Designing a minibinder against the putative HTH-type transcriptional regulator YusO from Clostridium

Target sequence: MESKVKCEPCDKFITYWLRVIYRNMTNLHNSKLAKYGLTTSQVGVLVHLWIEDGLTQKEIAEELQLRPASITGLVNTLVSKGWIDRREDTKDARINRIYLTEEGKNIRIKCMSANDEIEEILSNGFSKEEKELMLCWLKKLNKNLL

Starting binder sequence: MSRAERELREELYRQAYRLLRKAARRYDMPVSEEEIEELAREIAREAVGAGPRAKNIHVQYLYYFLSLALRFERAR

Folding the sequences together gives this model.
Amino acid sequence: MESKVKCEPCDKFITYWLRVIYRNMTNLHNSKLAKYGLTTSQVGVLVHLWIEDGLTQKEIAEELQLRPASITGLVNTLVSKGWIDRREDTKDARINRIYLTEEGKNIRIKCMSANDEIEEILSNGFSKEEKELMLCWLKKLNKNLL
Amino acid sequence: MSRAERELREELYRQAYRLLRKAARRYDMPVSEEEIEELAREIAREAVGAGPRAKNIHVQYLYYFLSLALRFERAR
Repeated sequence: MESKVKCEPCDKFITYWLRVIYRNMTNLHNSKLAKYGLTTSQVGVLVHLWIEDGLTQKEIAEELQLRPASITGLVNTLVSKGWIDRREDTKDARINRIYLTEEGKNIRIKCMSANDEIEEILSNGFSKEEKELMLCWLKKLNKNLL
Repeated sequence: MSRAERELREELYRQAYRLLRKAARRYDMPVSEEEIEELAREIAREAVGAGPRAKNIHVQYLYYFLSLALRFERAR
């Protein structure tokens, strides 16, 4: 399906360009995150900890609708990368709590900067006013689909 | 829409709303309660429409929402 067969008249259609831009943007974002070794599942765990550190492994699994073996595997991988620490609760050793390391806090900044970089790449060559108009058009396109 | 879809949408809304609000407080974001509610409704609507893979749509939205936090941190 993702064959790069070019159709000469296709560039006259909004739908063609939306598909091409989405694919290129997604690939660029994934390429930027790949140099940190992040998977979508790992990002899911980190997002919750960036919002609230010290969550239990069970709480994270519930937020992500993951089975116990799956969350255990993800947590083990993130511990091995040095981004989180798993510690038993001091009052109840049956409870595992998950904490960001300093590296895990820094990865947030790097990940979030990747989003800003992509926005800058997309915006290159547009004035502030041109970007505002383009956003207006994009919102209108979306409204037409609803 | 079915009763089951409405109940799922409400559950997903509550999850998204709670997490967005925590994120906004955690990073001192200048976002209104109305903006948080609107985004949570959007997340819930998309998640119901996307099927089983969509159970974690909130992750993608929260990821981008946290990007806004970084912009506000740098602007100060």

All structures and effects described here are predictions, and none rests on a binding measurement.

Mutant 1. p.Ser67Trp, in helix 3 of the binder, was predicted to improve binding. The serine had touched the target's Met112 and Asn115 and hydrogen-bonded to the latter. Tryptophan kept both neighbors, reached the target's Asp116 and Glu119, and moved its hydrogen bond to Asp116. A broad ring with an NH donor probably suited this partly greasy, partly acidic surface. The mutant became the working design.

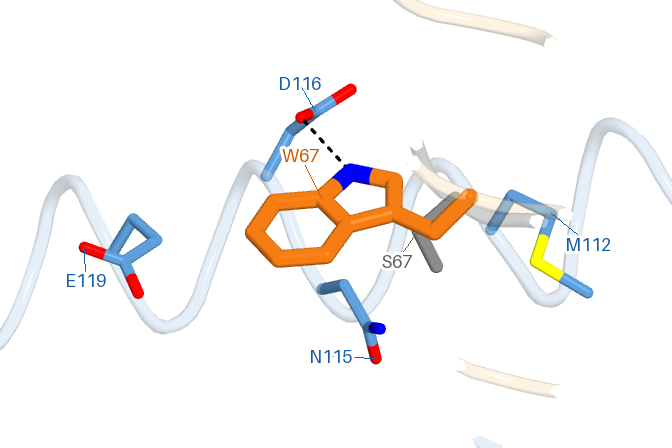
p.Ser67Trp, with the old side chain in gray, the new one in orange, and target Met112, Asn115, Asp116 and Glu119 in blue. Here and below, any dashes link polar atoms that lie close in one sampled model; only those that persist from model to model count as bonds in the text.

Mutant 2. p.Trp67Met came out behind in the prediction. Methionine lay against the target's Cys111 and Met112 but gave up the ring's contacts with Asn115, Asp116 and Glu119, including the hydrogen bond. Hydrophobic character alone was apparently not enough here, and Trp67 stayed.

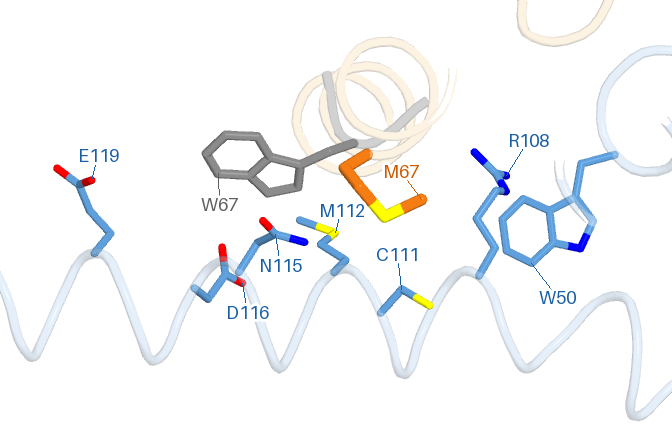
p.Trp67Met, with target residues including Cys111, Met112, Asn115, Asp116 and Glu119.

Mutant 3. p.Ala23Val/p.Arg26His/p.Leu70Met/p.Arg71His was strongly disfavored by the calculation. In binder helix 1, Val23 still touched the target's Ile51, while His26 lost the arginine's marginal contacts. In helix 3, Met70 kept the target's Met112 but not Ile109, and His71 offered Asp116 a hydrogen bond in place of a salt bridge. Binder Tyr27 also came away from target Trp50. The loss could not be assigned to any one swap.

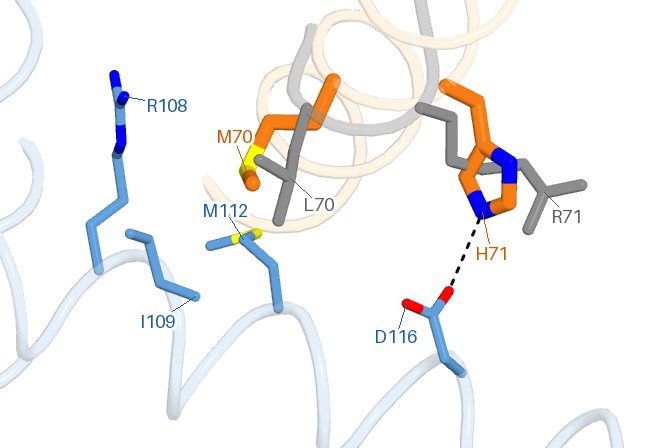
p.Leu70Met and p.Arg71His beside target Arg108, Ile109, Met112 and Asp116.

Mutant 4. With p.Arg18Gln, predicted binding was reduced. The arginine, in binder helix 1, had formed a salt bridge with the target's Glu63, whereas the shorter, neutral glutamine found no lasting partner. Nothing else changed noticeably, so the missing charge pair was the likely cause.

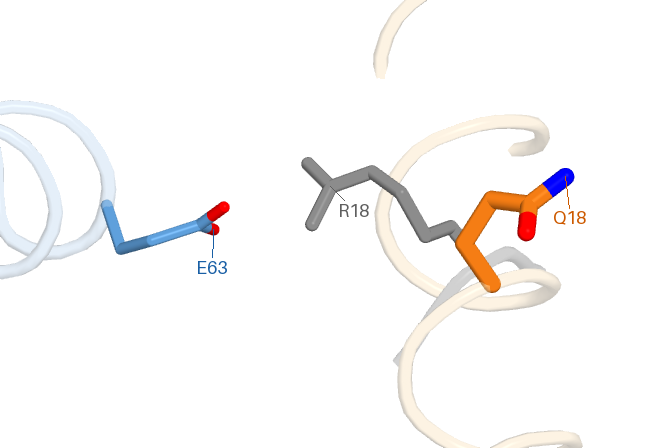
p.Arg18Gln beside target Glu63.

Mutant 5. p.Leu62Phe was predicted to impair binding. Both side chains sat against the target's Val47 and Ile51 from helix 3. With the ring present, however, binder Leu19 shifted from target His48 to Ile51, and binder His58 lost its hydrogen bond to His48. The extra bulk seemed to disturb its neighbors without reaching anything new.

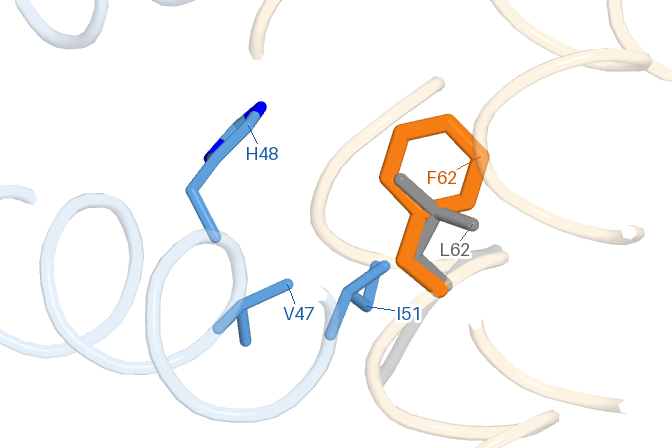
p.Leu62Phe among target Val47, His48 and Ile51.

Mutant 6. p.Ala23Thr/p.Tyr63Arg fell far behind in the prediction. Tyr63, in binder helix 3, had nestled among the target's His29, Val43, Val47, Cys111 and Met112, hydrogen-bonding to His29 and the Cys111 backbone. Arginine merely grazed His29 and Asn115, Thr23 made only faint contact with target Ile51, and the binder shifted position. Putting a charge into a largely nonpolar pocket was a plausible culprit, although the two swaps were not separated.

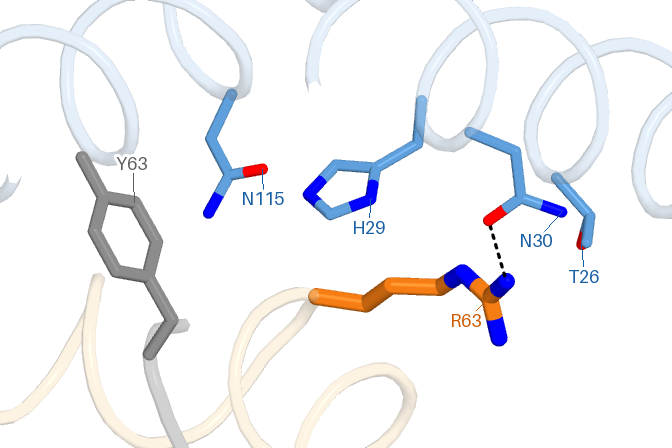
p.Tyr63Arg, with the old binder laid onto the new pose, near target Thr26, His29, Asn30 and Asn115.

Mutant 7. p.Lys22Glu was predicted to be severely damaging. The lysine, in helix 1, had rested against the target's loop residue Glu52 and formed a salt bridge with it. With glutamate, the binder could no longer be placed reliably. The reversal presumably turned attraction into repulsion, along an edge of the target that also carried the acidic Glu63.

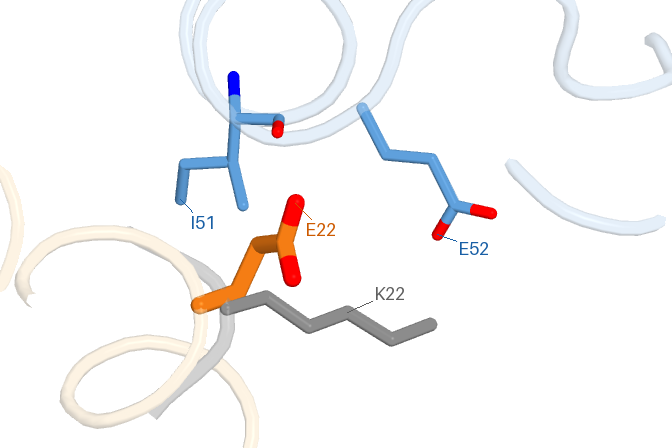
p.Lys22Glu, laid onto the earlier design's pose, beside target Ile51 and Glu52.

Mutant 8. The calculation heavily disfavored p.Asn56Gln/p.Leu62Ile/p.Leu66Phe/p.Trp67Asn. All the swaps fell in helix 3, where Asn56 had bonded to the backbone of target Leu64, the two leucines had covered the hydrophobic patch around target Val47 and Ile51, and Trp67 had spanned the surface from Met112 to Glu119. No dependable binding arrangement emerged. Reshaping the leucines while removing the large ring may have been too much at once.

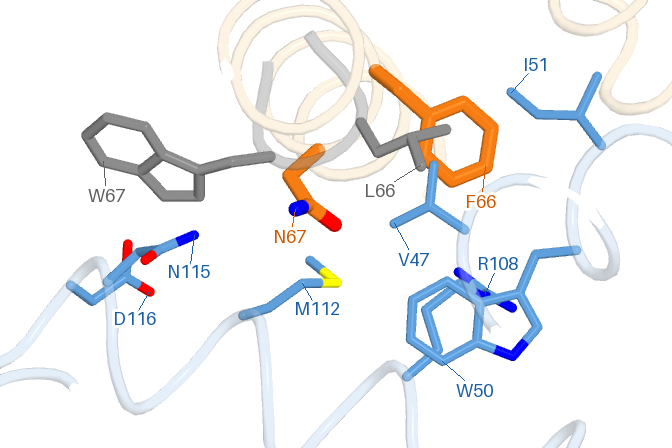
p.Leu66Phe and p.Trp67Asn, with target residues including Val47, Trp50, Ile51, Met112 and Asp116.

Mutant 9. Predicted binding was sharply reduced by p.Val59His/p.Leu62Pro/p.Tyr63Val/p.Arg71Asn. The original residues had touched the target's Gly44, covered Val47 and Ile51, filled the His29 pocket and paired with Asp116, respectively. The mutant's placement was too uncertain to read new contacts from. Proline tends to break helices, valine lacks tyrosine's reach and asparagine has no charge, so several causes were possible.

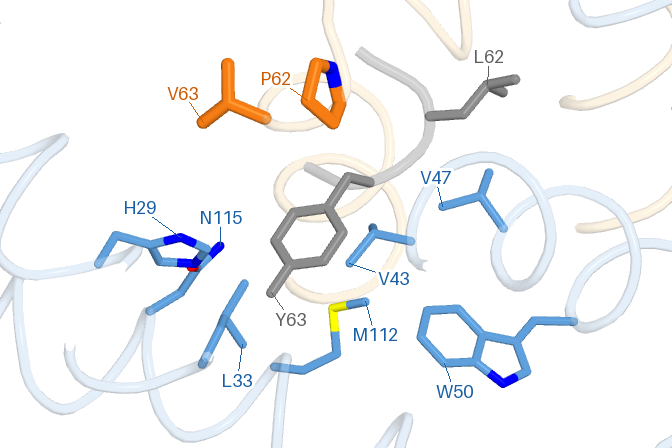
p.Tyr63Val and p.Leu62Pro, laid onto the earlier design's pose, near target His29, Val43, Val47 and Met112.

Mutant 10. p.Arg26Lys/p.Lys55Arg/p.Leu62Ala/p.Leu66Ser came out well behind in the prediction. Binder Lys26 and Arg55 made closer contact than their predecessors with the target's Ile51 and Gln65, respectively. But Ala62 hardly reached target Val47 and Ile51, and Ser66, despite adding a hydrogen bond to Arg108, abandoned the leucine's packing against Val47, Trp50, Ile51 and Met112. Gains at the rim probably could not pay for a hollowed-out hydrophobic center.

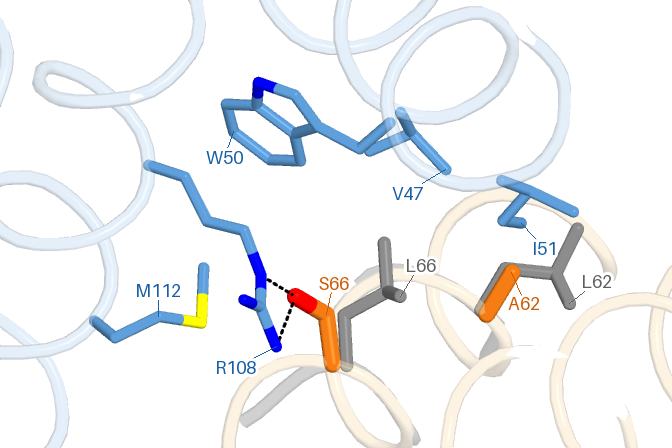
p.Leu66Ser and p.Leu62Ala facing target Val47, Trp50, Ile51, Arg108 and Met112.

Mutant 11. p.Tyr27Phe/p.Leu70Phe left predicted binding essentially unchanged. Phe27, in helix 1, still lay against the target's Trp50 and Arg108, though it lacked the hydroxyl that had bonded to the Trp50 backbone. Phe70 touched the target's Ile109 and Met112 as leucine had. Either both swaps were harmless or their effects canceled, and neither was kept.

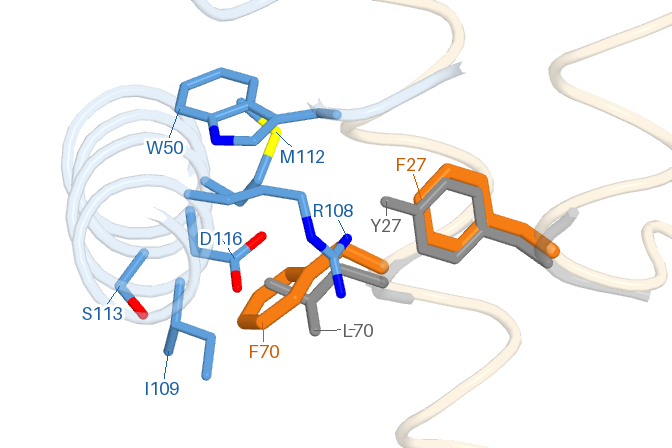
p.Leu70Phe and p.Tyr27Phe, with target residues including Trp50, Arg108, Ile109 and Met112.

Mutant 12. p.Glu33Asp/p.Gly49Ala/p.Lys55Ala/p.Leu70Tyr was favored by the calculation. Positions 33 and 49, in binder helix 2, stayed clear of the target. Ala55 settled against the target's Leu64 and Gln65, where lysine had only brushed Gln65, while binder Asn56 let go of Leu64. Tyr70 kept target Ile109 and Met112 and added Ser113. Closer packing at both ends of helix 3 may have helped, as may alanine's greater helix propensity than glycine's, but no swap could be credited alone. All four entered the working design.

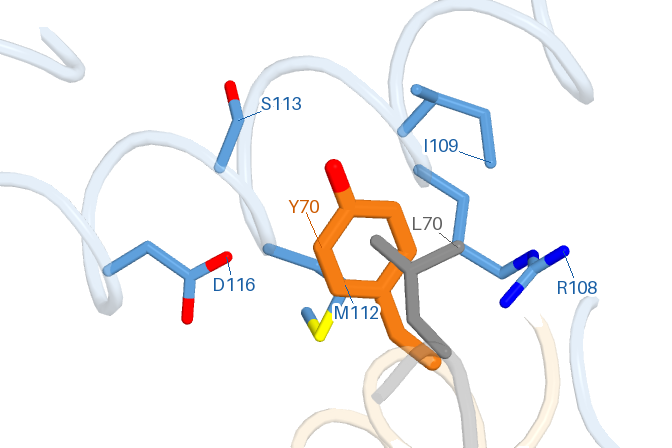
p.Leu70Tyr beside target Arg108, Ile109, Met112, Ser113 and Asp116.

Mutant 13. p.Leu12Tyr/p.Val59Thr was predicted to be tolerated, with no clear gain. Binder Leu12 had made no lasting contact, and tyrosine only just reached the target's Gln65. In helix 3, Val59 had sat on target Gly44, while the similarly shaped threonine lightly touched Gly44, Val47 and Leu64. The working design stayed as it was.

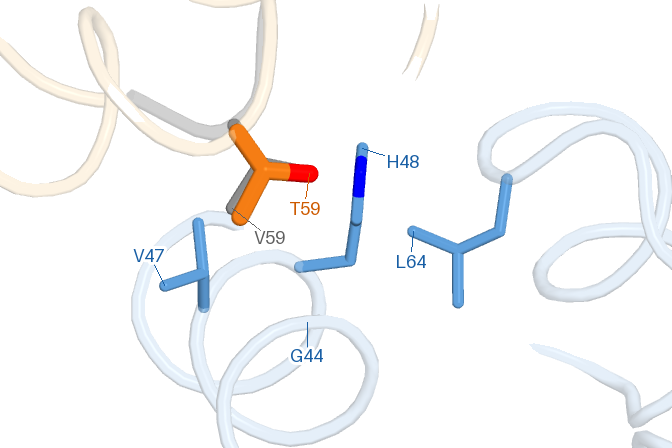
p.Val59Thr near target Gly44, Val47, His48 and Leu64.

Mutant 14. p.Tyr27Met/p.Tyr63Trp/p.Leu66Met/p.Trp67Ser was predicted to impair binding severely. The swaps removed the binder ring lying on target Trp50, enlarged the one in the His29 pocket, replaced the leucine over Val47 and Ile51, and undid the earlier gain at position 67. No trustworthy pose was found. Tryptophan may have been too wide for the pocket, but the accompanying changes left that unresolved.

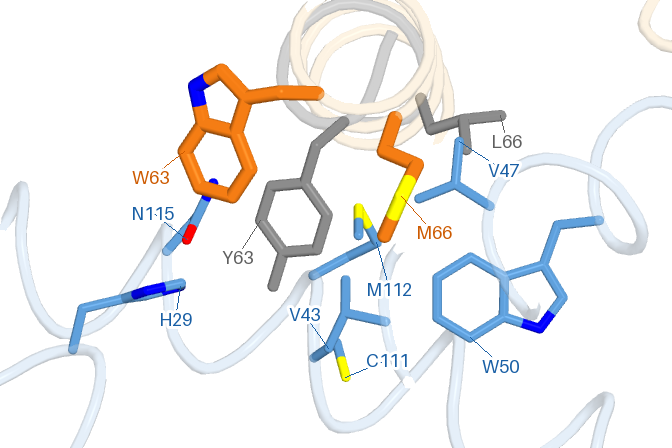
p.Tyr63Trp and p.Leu66Met, laid onto the earlier design's pose, near target His29, Val47, Trp50, Cys111 and Met112.

Mutant 15. With p.Ala23Ile/p.Tyr63Ile/p.Leu66Val/p.Glu73Asp, predicted binding was greatly reduced. Ile63 touched only the target's Val43 and Val47 and could make none of the tyrosine's hydrogen bonds. Val66 kept target Ile51 but lost Val47 and Trp50, and Asp73 did not retain the glutamate's salt bridge to Arg108. Ile23 stayed on Ile51, while binder Tyr27 left Trp50. The shorter side chains along helix 3 probably underfilled the interface.

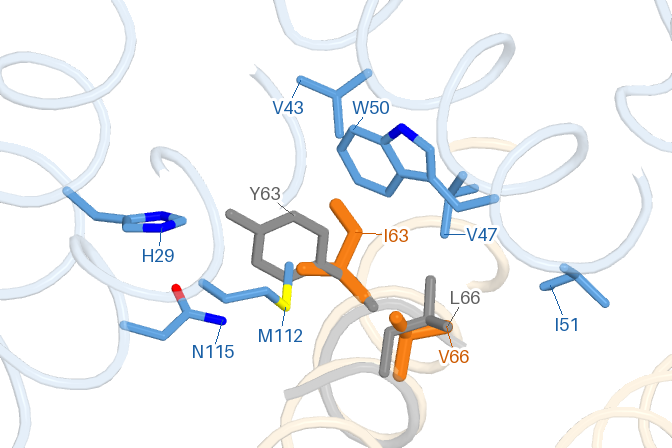
p.Tyr63Ile and p.Leu66Val, with target residues including His29, Val43, Val47, Trp50 and Ile51.

Mutant 16. p.Ile57Val/p.His58Ile came out ahead in the prediction. Neither helix 3 position held a steady contact with the target before or after, since binder His58's early hydrogen bond to target His48 had already gone. The contacts therefore did not explain the gain, which might have arisen within the binder itself. Both swaps were carried into the working design.

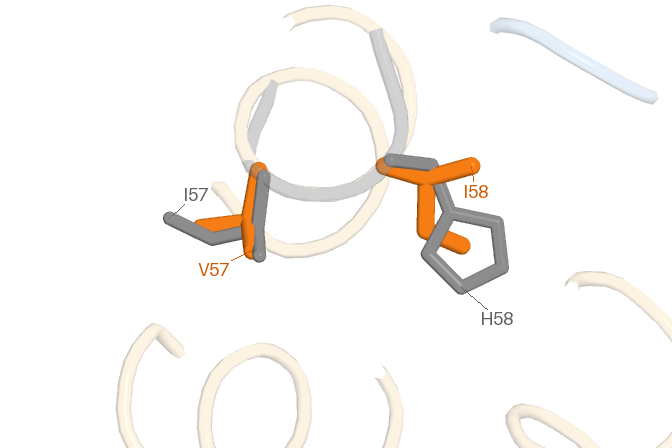
p.His58Ile and p.Ile57Val, with no target residue close enough to be drawn.

Mutant 17. The calculation was indifferent to p.Glu42Gln/p.Val59Thr. Position 42, in binder helix 2, remained away from the interface. Val59 by now touched the target's Gly44 and Val47, and threonine kept only Val47. As in mutant 13, a small branched side chain seemed adequate with or without a hydroxyl. Neither swap was adopted.

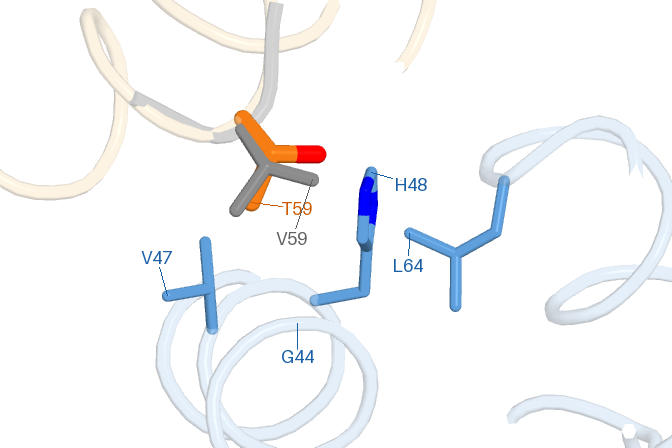
p.Val59Thr alongside target Gly44, Val47, His48 and Leu64.

Mutant 18. p.Leu66Phe was disfavored by the calculation. The ring kept leucine's contacts with the target's Val47, Trp50 and Ile51 and added Met112. Around it, however, binder Tyr63 lost Val47, Ala23 lost Ile51, and Lys22 moved its packing from Glu52 to Ile51. As at position 62, a larger residue appeared to crowd an already well-fitted center, so Leu66 stayed.

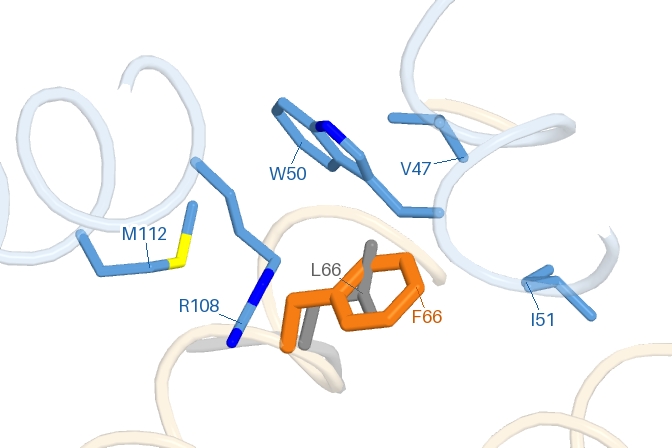
p.Leu66Phe among target Val47, Trp50, Ile51, Arg108 and Met112.

Mutant 19. After p.Tyr70Phe, predicted binding was about the same. Phenylalanine lay against the target's Ile109, Met112 and Ser113 just as tyrosine had, suggesting that the hydroxyl contributed little. The working design kept Tyr70.

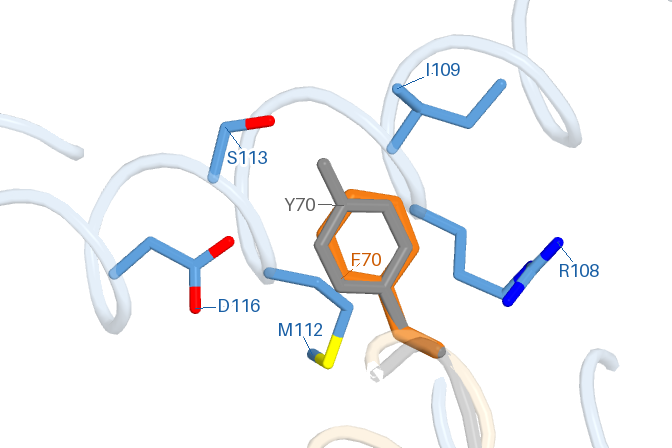
p.Tyr70Phe beside target Arg108, Ile109, Met112, Ser113 and Asp116.

The best design overall was mutant 16, which carried p.Glu33Asp/p.Gly49Ala/p.Lys55Ala/p.Ile57Val/p.His58Ile/p.Ser67Trp/p.Leu70Tyr. It came out far ahead of the starting binder in the prediction, with a confidently modelled interface.

Final binder sequence: MSRAERELREELYRQAYRLLRKAARRYDMPVSDEEIEELAREIAREAVAAGPRAANVIVQYLYYFLWLAYRFERAR

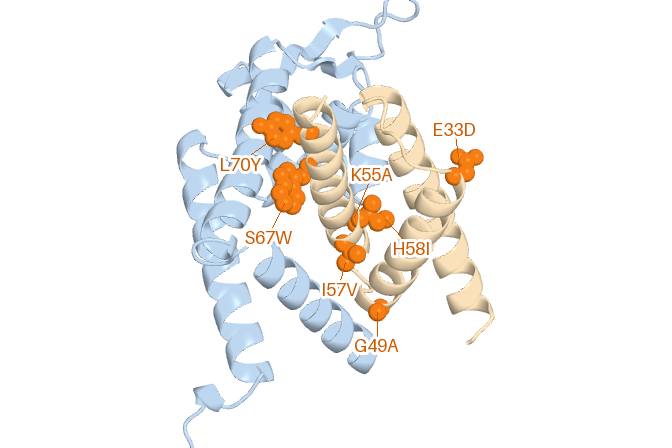
The whole final complex, with the target in pale blue, the binder in pale orange, and side chains that differ from the start as orange spheres.

For this target, the predictions favored a snug hydrophobic center on binder helix 3. Leucine suited positions 62 and 66, over the target's Val47, Trp50 and Ile51: phenylalanine was worse at each, and combinations with smaller residues fared very poorly. Tyr63 supplied both a ring and hydrogen bonds in the pocket between target His29 and Cys111. Every mutant replacing it fell far behind, though always alongside other swaps. At position 67, tryptophan beat both serine and methionine, reaching from target Met112 to Asp116 and Glu119.

Around that center, the predictions favored positive charges facing the target's acidic residues. Binder Arg18 paired with Glu63 and Lys22 with Glu52, each supported by a single swap, while Arg71 and Arg74 both paired with Asp116. On helix 1, Ala23 sat against target Ile51 and an aromatic residue at 27 lay on Trp50. There was more freedom at binder position 59, which accepted valine or threonine, and at 70, where tyrosine and phenylalanine were interchangeable. The changes to avoid, on these predictions, were neutralizing Arg18, reversing the charge of Lys22, giving up the rings at 63 and 67, and either overfilling or hollowing out the leucine pair.